# Side-chain substitutions in a minibinder against BH0655

The target was the putative HTH-type transcriptional regulator BH0655 from Bacteroidota, possibly a single domain of it: MKETYCTAHLRSISDTLELIGGKWKLLIMTLLFSESPMRFSEIQRALGTITPRMLSKELKELELNELIERRVYPTMPVSVDYRLTDYGRSLDSVMVALGDWGKQHRKRIMHPAKEEAVPA

The starting design was a 63-residue minibinder: SREERKEIEALLVLAEAVIEVRGVIREIEEEGRTGEEADREVVSRAAEIYDTAFSEIEEILNS

Predicted complex (target, then binder):
């Protein structure tokens, strides 16, 4: 039940880095956090150099992982847009909290207070 | 363990990058900028931040 926690934790961290470690995935999530919802063409133009094939692949992977949601509207012609899910927003919030902690930790190490036991 | 410390350190690098990117978004929103031009600036600046972070992560994980 809990005897493999160490191994499971290592795989979990690795999996998280692989999931959000792609440049395109992070940029897409950044856009949708800043401006949501967005259409495929709007995302592509904002990203600049991404091909439609690559964008489609990245969006599908994010959707399969439930980080974004694809919405289809019954318009003529049919329109589609993308937005962050609550789950996708929660991941961003976790990363922000972790980064805040890391900043405080780094400041503490780089500008150390006087050590308790300073030799004469 | 050293391997766990490397992965935690890499995650912290990524988390700091996310905070920087959130700052970029906030700056652009406070300037009242919206639309395609604002989106492109967010992407351009975020891309620089993430590129730097991923280079550092690669060094950490390959060390």

The site was largely helical. It combined nonpolar target residues, including Leu26, Leu27, Phe33, Met95 and Leu98, with charged ones such as Lys23, Arg45 and Asp92. All structures, and all gains, losses and ties, were computed rather than measured. Each trial modified the best design so far, called the working design, and was compared with it.

## Trial 1: glutamate 29 to arginine

Glu29 lay in the binder's first helix, with unknown contacts because the starting design could not be placed reliably on the target. The arginine variant's predicted binding was stronger, and it became the working design. Arg29 hydrogen-bonded to the backbone of target Phe33 and Ser34. Arginine can donate hydrogen bonds to backbone carbonyls, as glutamate cannot, which may have helped anchor the helix.

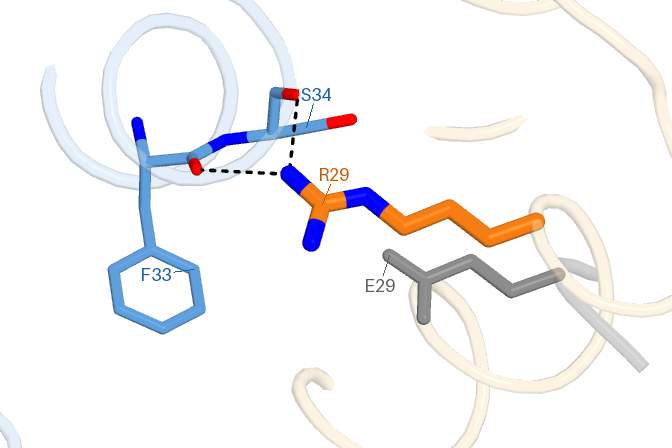
Glutamate 29 (old side chain, gray) to arginine (new, orange), with target Phe33 and Ser34 (blue). The close-ups each come from a single predicted structure, whose polar contacts are dashed; the text follows the consensus of the predictions, so the two can differ.

## Trial 2: leucine 12 to serine, alanine 15 to glutamine

In the first helix, Leu12 rested against target Leu98 and Gly102, and Ala15 against target Met95 and Leu98. Compared with the working design, the binder carrying both substitutions showed a large loss of predicted affinity and was set aside. Its placement became uncertain. Polar groups probably suited this nonpolar patch poorly, though neither substitution was tested alone.

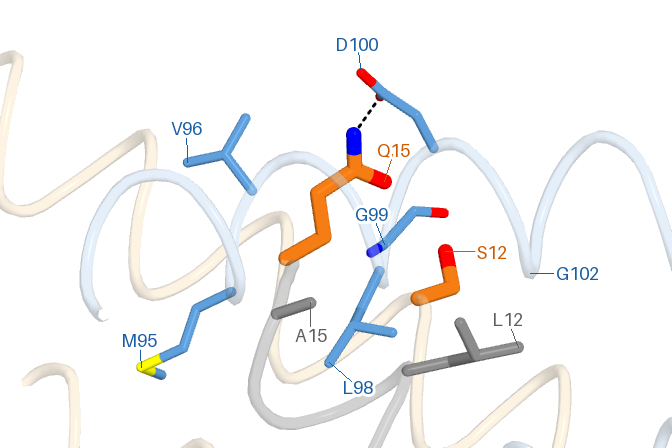
Leucine 12 to serine and alanine 15 to glutamine, with target Met95, Leu98 and Gly102.

## Trial 3: arginine 5 to glutamate, arginine 22 to lysine

Arg5 had no lasting target contact, while Arg22, further along the first helix, touched target Phe33 and Val96 and formed a salt bridge with Asp92. With both substitutions, the binder was predicted to bind about as before, and neither was kept. Lys22 preserved the charge and the partners, and Glu5 stayed unengaged, which plausibly explained the tie.

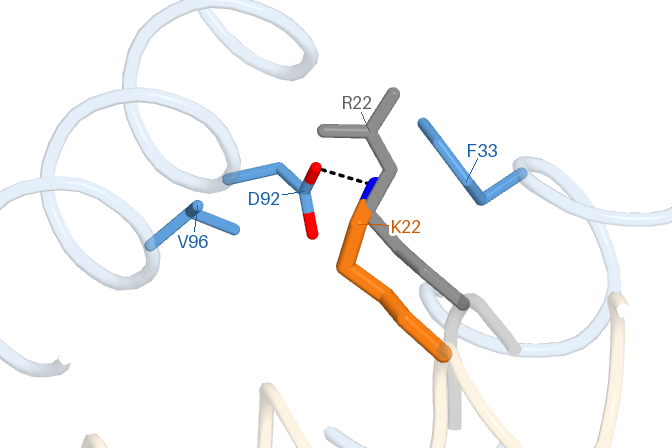
Arginine 22 to lysine, with target Phe33, Asp92 and Val96.

## Trial 4: isoleucine 25 to arginine, tyrosine 50 to phenylalanine

Ile25 in the first helix met target Phe33 and Ser34. Tyr50 in the second lay against target Leu26 and Leu27 and hydrogen-bonded to Thr30. Against the working design, the variant ranked far lower for predicted binding and was dropped. No dependable complex emerged. A long, charged side chain in a packed position, the missing hydroxyl, or both could have been responsible.

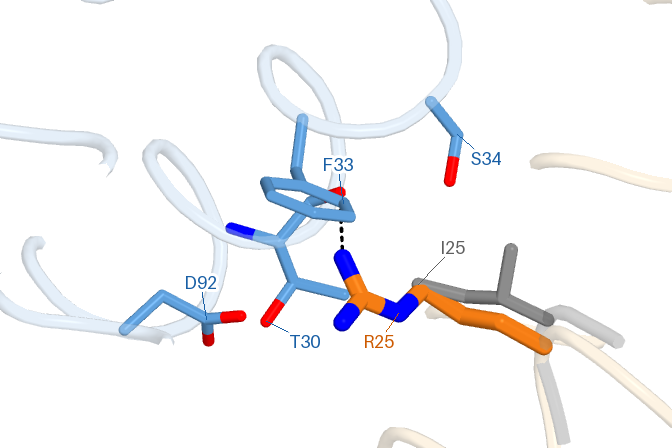
Isoleucine 25 to arginine, with target Thr30, Phe33 and Ser34.

## Trial 5: isoleucine 8 to valine

Ile8, early in the first helix, only grazed target Ile13. With valine present, modelled binding appeared essentially unaffected, and isoleucine stayed. Val8 made the same glancing contact, suggesting that the extra carbon contributed little.

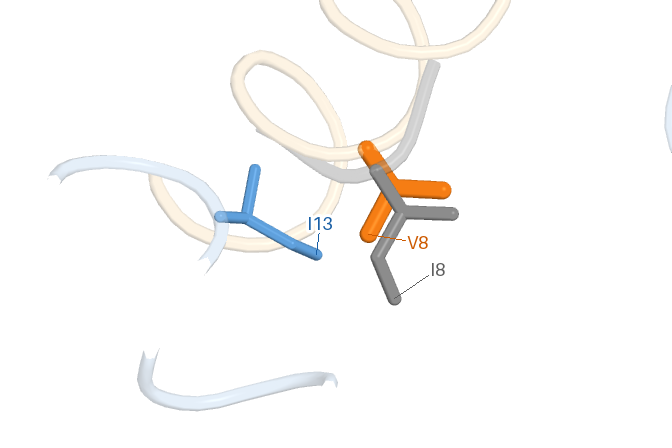
Isoleucine 8 to valine, with target Ile13.

## Trial 6: glutamate 7 to valine, tyrosine 50 to phenylalanine

Binder Glu7 and Tyr50 hydrogen-bonded to target Ser14 and Thr30, respectively. This variant's predicted binding was weaker than the working design's, so it was discarded. Val7 touched target Leu10 and Ile13, and Phe50 still met target Leu26 and Leu27, but both hydrogen bonds vanished and binder Leu11 left target Leu98. The new nonpolar contacts apparently did not repay those losses.

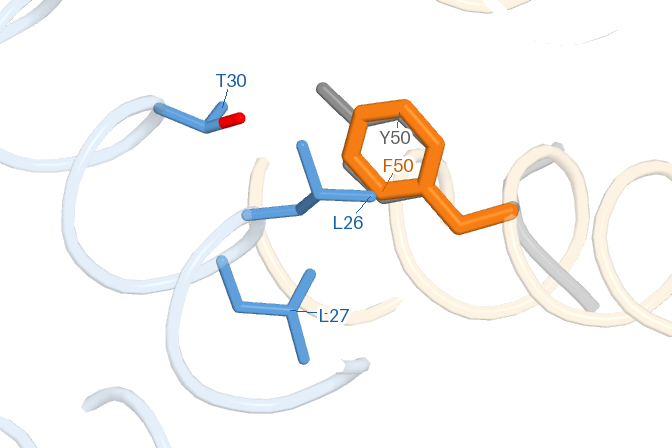
Tyrosine 50 to phenylalanine, with target Leu26, Leu27 and Thr30.

## Trial 7: leucine 11 to tyrosine

Leu11 in the first helix contacted target Ile13, Met95 and Leu98. The binder carrying tyrosine showed no clear change in predicted affinity, and leucine was retained. Tyr11 touched target Leu10, Ile13, Thr16 and Leu98, hydrogen-bonding to Thr16 and the His9 backbone. Those bonds may merely have offset the cost of stripping water from the hydroxyl and leaving target Met95.

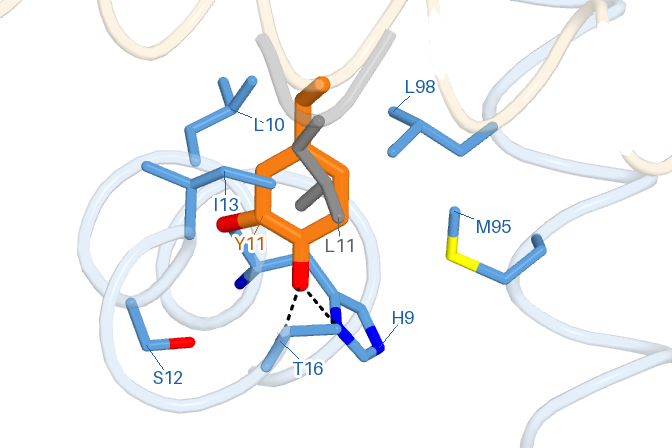
Leucine 11 to tyrosine, with target His9, Ile13, Thr16 and Leu98.

## Trial 8: tyrosine 50 to glutamine, phenylalanine 54 to tyrosine

These second-helix rings shared target Leu26, with Tyr50 also reaching target Leu27 and Thr30, and Phe54 covering target Gly21 and Gly22. Once both were replaced, the binder was expected to bind more loosely, and the pair was rejected. The model gave no trustworthy placement. Losing one ring's packing, or burying a hydroxyl on the other, might have been the cause.

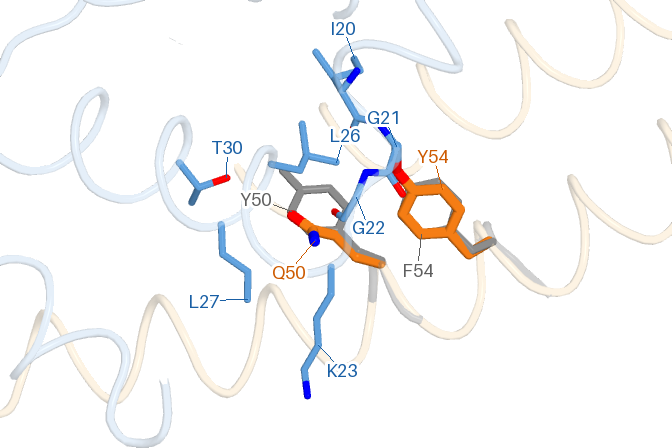
Tyrosine 50 to glutamine and phenylalanine 54 to tyrosine, with target Gly21, Gly22, Leu26 and Thr30.

## Trial 9: glutamate 16 to lysine, arginine 40 to lysine

Glu16 in the first helix lay against target Lys103. Arg40 in the second touched target Ala46 and hydrogen-bonded to the Arg45 backbone. The variant ranked below the working design for computed binding and was not kept. Its position on the target was unresolved. Repulsion between binder Lys16 and target Lys103 was a plausible, unisolated cause.

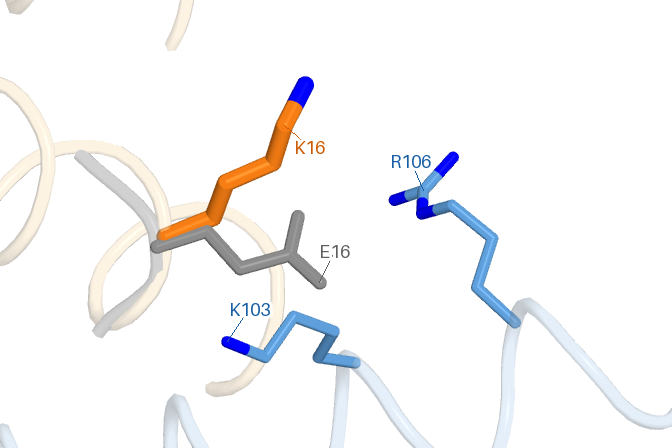
Glutamate 16 to lysine, with target Lys103 and Arg106.

## Trial 10: valine 18 to tryptophan

Val18, midway along the first helix, touched only target Met95. In the presence of tryptophan, predicted binding appeared greatly enhanced, and the substitution was carried forward. Trp18 reached target Leu26, Met29, Asp92 and Met95 and hydrogen-bonded to Asp92. The indole probably filled a hollow that valine had left open, while its NH found a polar partner.

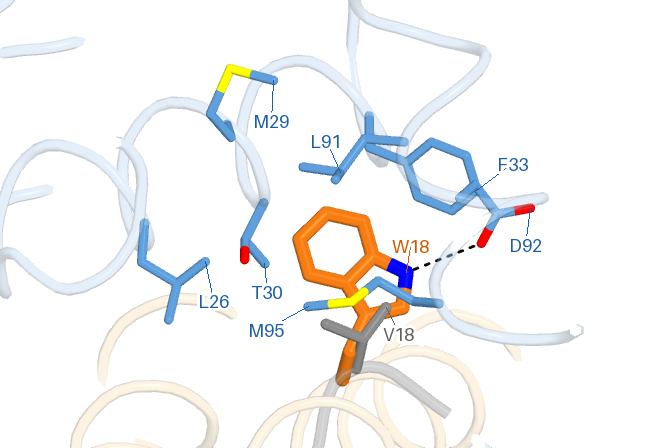
Valine 18 to tryptophan, with target Leu26, Met29, Asp92 and Met95.

## Trial 11: leucine 14 to phenylalanine, arginine 22 to glutamate

Binder Leu14 contacted target Ile20 and Met95, while Arg22 touched target Val96 and paired with Asp92. The variant's computed binding was roughly on par with that of the working design, which stood. Phe14 added target Leu17 and Leu26, whereas Glu22 put a negative charge beside target Asp92. Wider packing may have balanced the repulsion, although contacts also shifted elsewhere.

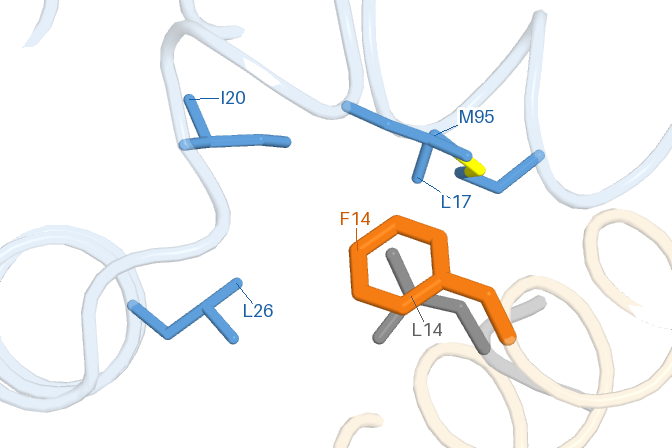
Leucine 14 to phenylalanine, with target Leu17, Ile20, Leu26 and Met95.

## Trial 12: aspartate 39 to leucine, alanine 47 to serine

In the second helix, Asp39 touched target Leu31 close to the like-charged Glu35, and Ala47 touched target Leu27. The binder carrying both substitutions showed a gain in predicted affinity and became the working design. Leu39 nestled against target Leu31, Glu35 and Met38. Ser47 kept target Leu27 and hydrogen-bonded to Lys23. Relieved repulsion, added packing and the new bond could each have contributed.

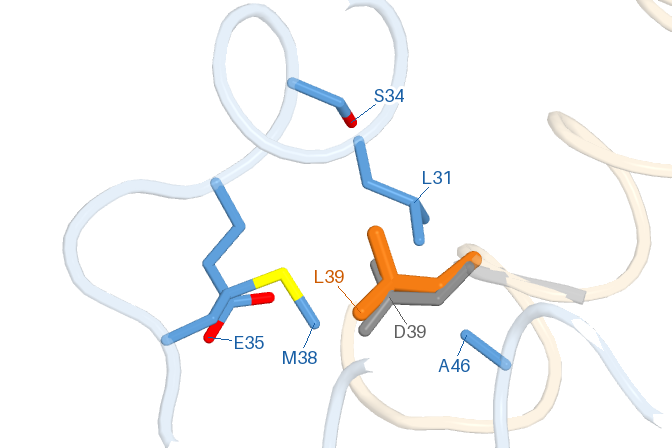
Aspartate 39 to leucine, with target Leu31, Glu35 and Met38.

## Trial 13: glutamate 4 to lysine, aspartate 51 to serine

Binder Glu4 touched target Leu10, and Asp51 in the second helix formed a salt bridge with target Lys23. With these substitutions, the binder was predicted to bind more loosely, and both were dropped. Lys4 kept the old contact, but Ser51 had no stable partner, making the lost salt bridge the likelier explanation.

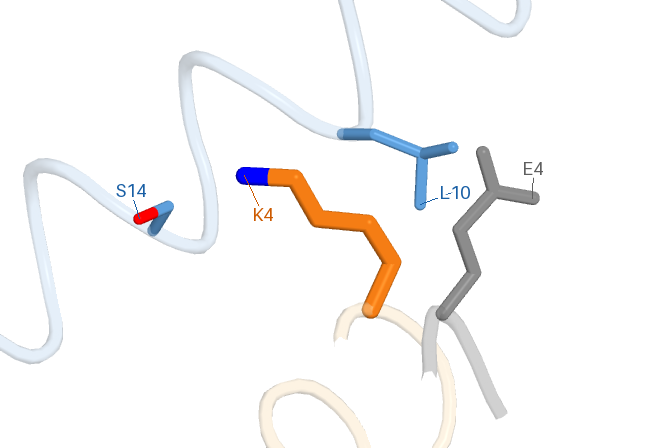
Glutamate 4 to lysine, with target Leu10 and Ser14.

## Trial 14: leucine 14 to proline

Leu14 sat within the first helix, against target Ile20 and Met95. Benchmarked against the working design, the proline variant ranked lower for predicted binding and was rejected. Pro14 only brushed target Leu17 and Met95. Proline has less reach and lacks the backbone NH that a helix uses, so packing and helix geometry probably both suffered.

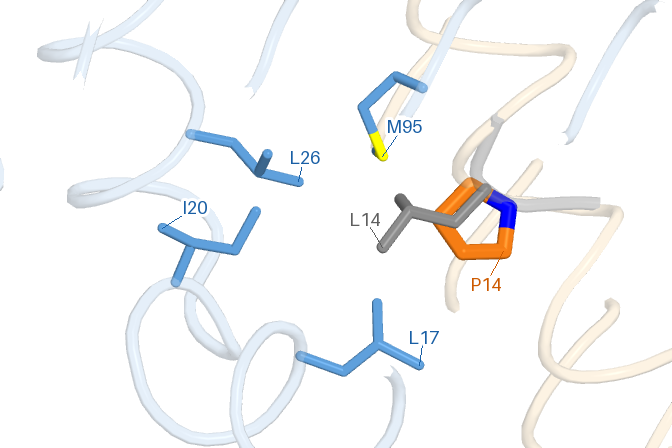
Leucine 14 to proline, with target Leu17, Ile20 and Met95.

## Trial 15: glutamate 4 to serine, arginine 40 to lysine

Binder Glu4 and Arg40 touched target Leu10 and Ala46, respectively. With serine and lysine present, modelled binding appeared enhanced, and both were carried forward. Ser4 made no persistent contact and Lys40 still met target Ala46, so the contacts did not explain the gain. Tolerance of Lys40 here did point toward Lys16 as the liability in trial 9.

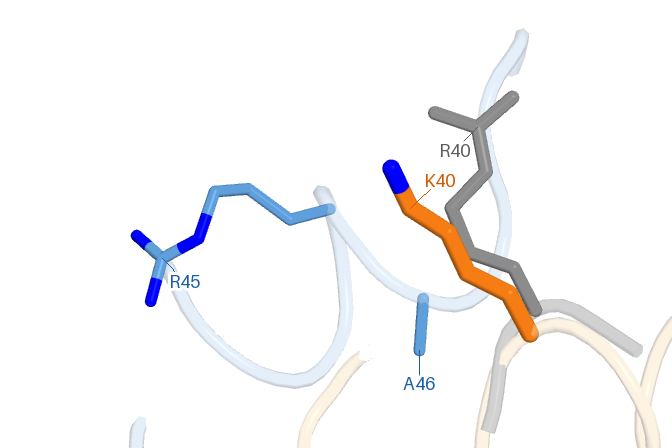
Arginine 40 to lysine, with target Arg45 and Ala46.

## Trial 16: valine 21 to serine, glutamate 36 to tyrosine

Val21 in the first helix rested on target Thr30, and Glu36 in the second formed a salt bridge with target Arg45. The variant's predicted binding was weaker, leaving the working design unchanged. Ser21 scarcely reached its old partner, while Tyr36 touched target Arg45 and Ala46 and hydrogen-bonded to the Arg45 backbone. Reduced packing, the lost charge pair, or both probably outweighed these additions.

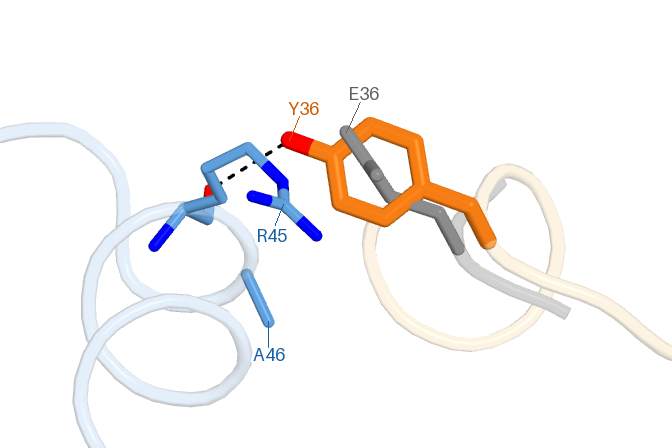
Glutamate 36 to tyrosine, with target Arg45 and Ala46.

## Trial 17: leucine 11 to phenylalanine, leucine 14 to arginine

Binder Leu11 now contacted target Leu17 and Leu98, and Leu14 contacted target Met95. The doubly substituted binder showed a loss of computed affinity and was set aside. Phe11 kept its partners and added target Thr16, while Arg14 exchanged target Met95 for Leu17. A charge among nonpolar residues seemed the likelier problem, since position 11 had already tolerated a ring.

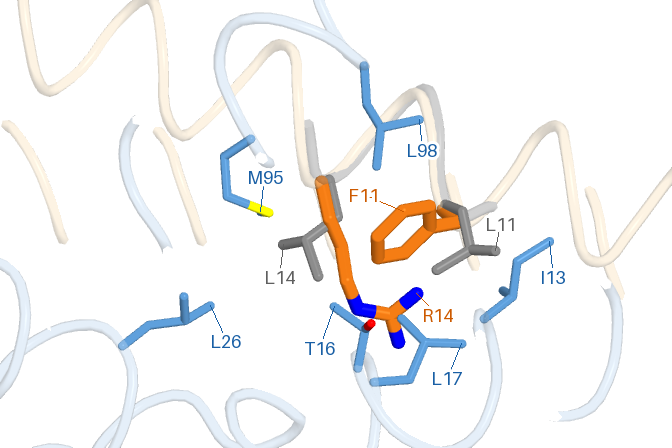
Leucine 11 to phenylalanine and leucine 14 to arginine, with target Thr16, Leu17, Met95 and Leu98.

## Trial 18: arginine 22 to isoleucine, phenylalanine 54 to leucine

Binder Arg22 touched target Phe33 and paired with Asp92, and Phe54 covered target Gly21, Lys23 and Leu26. After both substitutions, the binder was expected to bind much as before, and neither was adopted. Both new residues kept the packing partners, and binder Glu7, Ala10 and Ile19 gained contacts. The lost salt bridge was apparently dispensable or compensated.

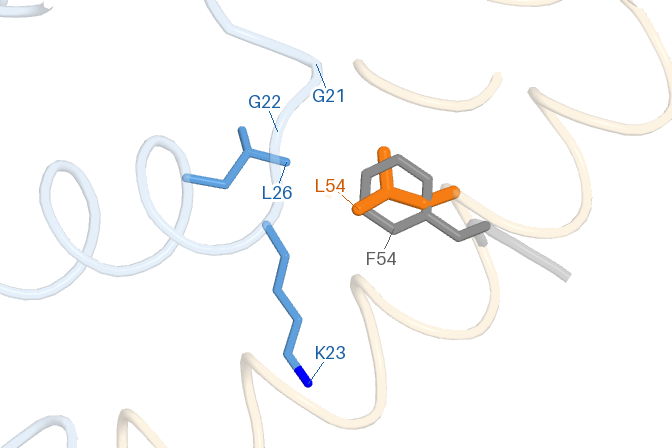
Phenylalanine 54 to leucine, with target Gly21, Lys23 and Leu26.

## Trial 19: tryptophan 18 to isoleucine

Binder Trp18 lay among target Leu26, Phe33, Leu91, Asp92 and Met95, hydrogen-bonding to Asp92. With isoleucine there, predicted binding appeared diminished, and tryptophan stayed. Like valine earlier, Ile18 reached only target Met95, supporting the inference that a short branched side chain could not fill this space.

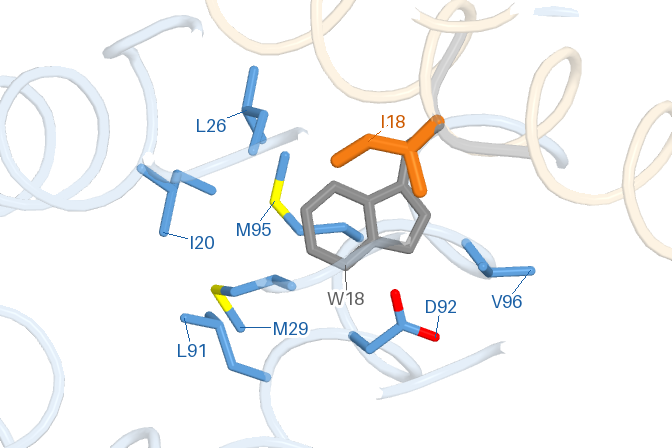
Tryptophan 18 to isoleucine, with target Leu26, Leu91, Asp92 and Met95.

## The final design and the target's preferences

The best design came from trial 15 and ranked far above the start for predicted binding. It carried glutamate 4 to serine, valine 18 to tryptophan, glutamate 29 to arginine, aspartate 39 to leucine, arginine 40 to lysine and alanine 47 to serine.

Its sequence was: SRESRKEIEALLVLAEAWIEVRGVIREIREEGRTGEEALKEVVSRASEIYDTAFSEIEEILNS

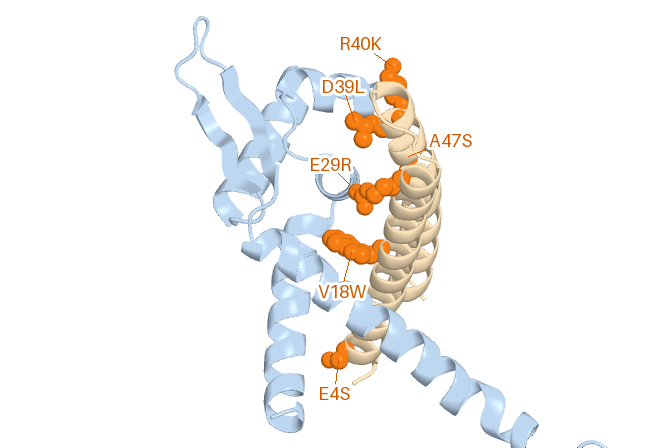
The final complex, with the target pale blue, the binder pale orange and side chains that differ from the start as orange spheres.

The predictions most clearly favored two binder residues that were tested singly: tryptophan at 18, offering a large ring and a donor for target Asp92, and arginine at 29, reaching the backbone of target Ser34. Around them, they favored nonpolar binder residues, with Leu12, Leu14 and Ala15 facing target Met95 and Leu98, and Val21 and Ile25 near target Thr30.

On the less direct evidence of paired substitutions, they favored binder Leu39 with Ser47, Ser4 with Lys40, and tyrosine at 50. They also favored acidic residues at binder positions 16, 36 and 51, opposite target Arg106, Arg45 and Lys23. Positions 5, 8, 11 and 22 allowed some variety, and in paired trials 14 accepted phenylalanine and 54 accepted leucine.

The predictions disfavored short branched side chains at 18 and proline at 14 and, more tentatively, polar or charged replacements at 12, 14, 15, 21 and 25 and removal of the acids facing the target's basic residues.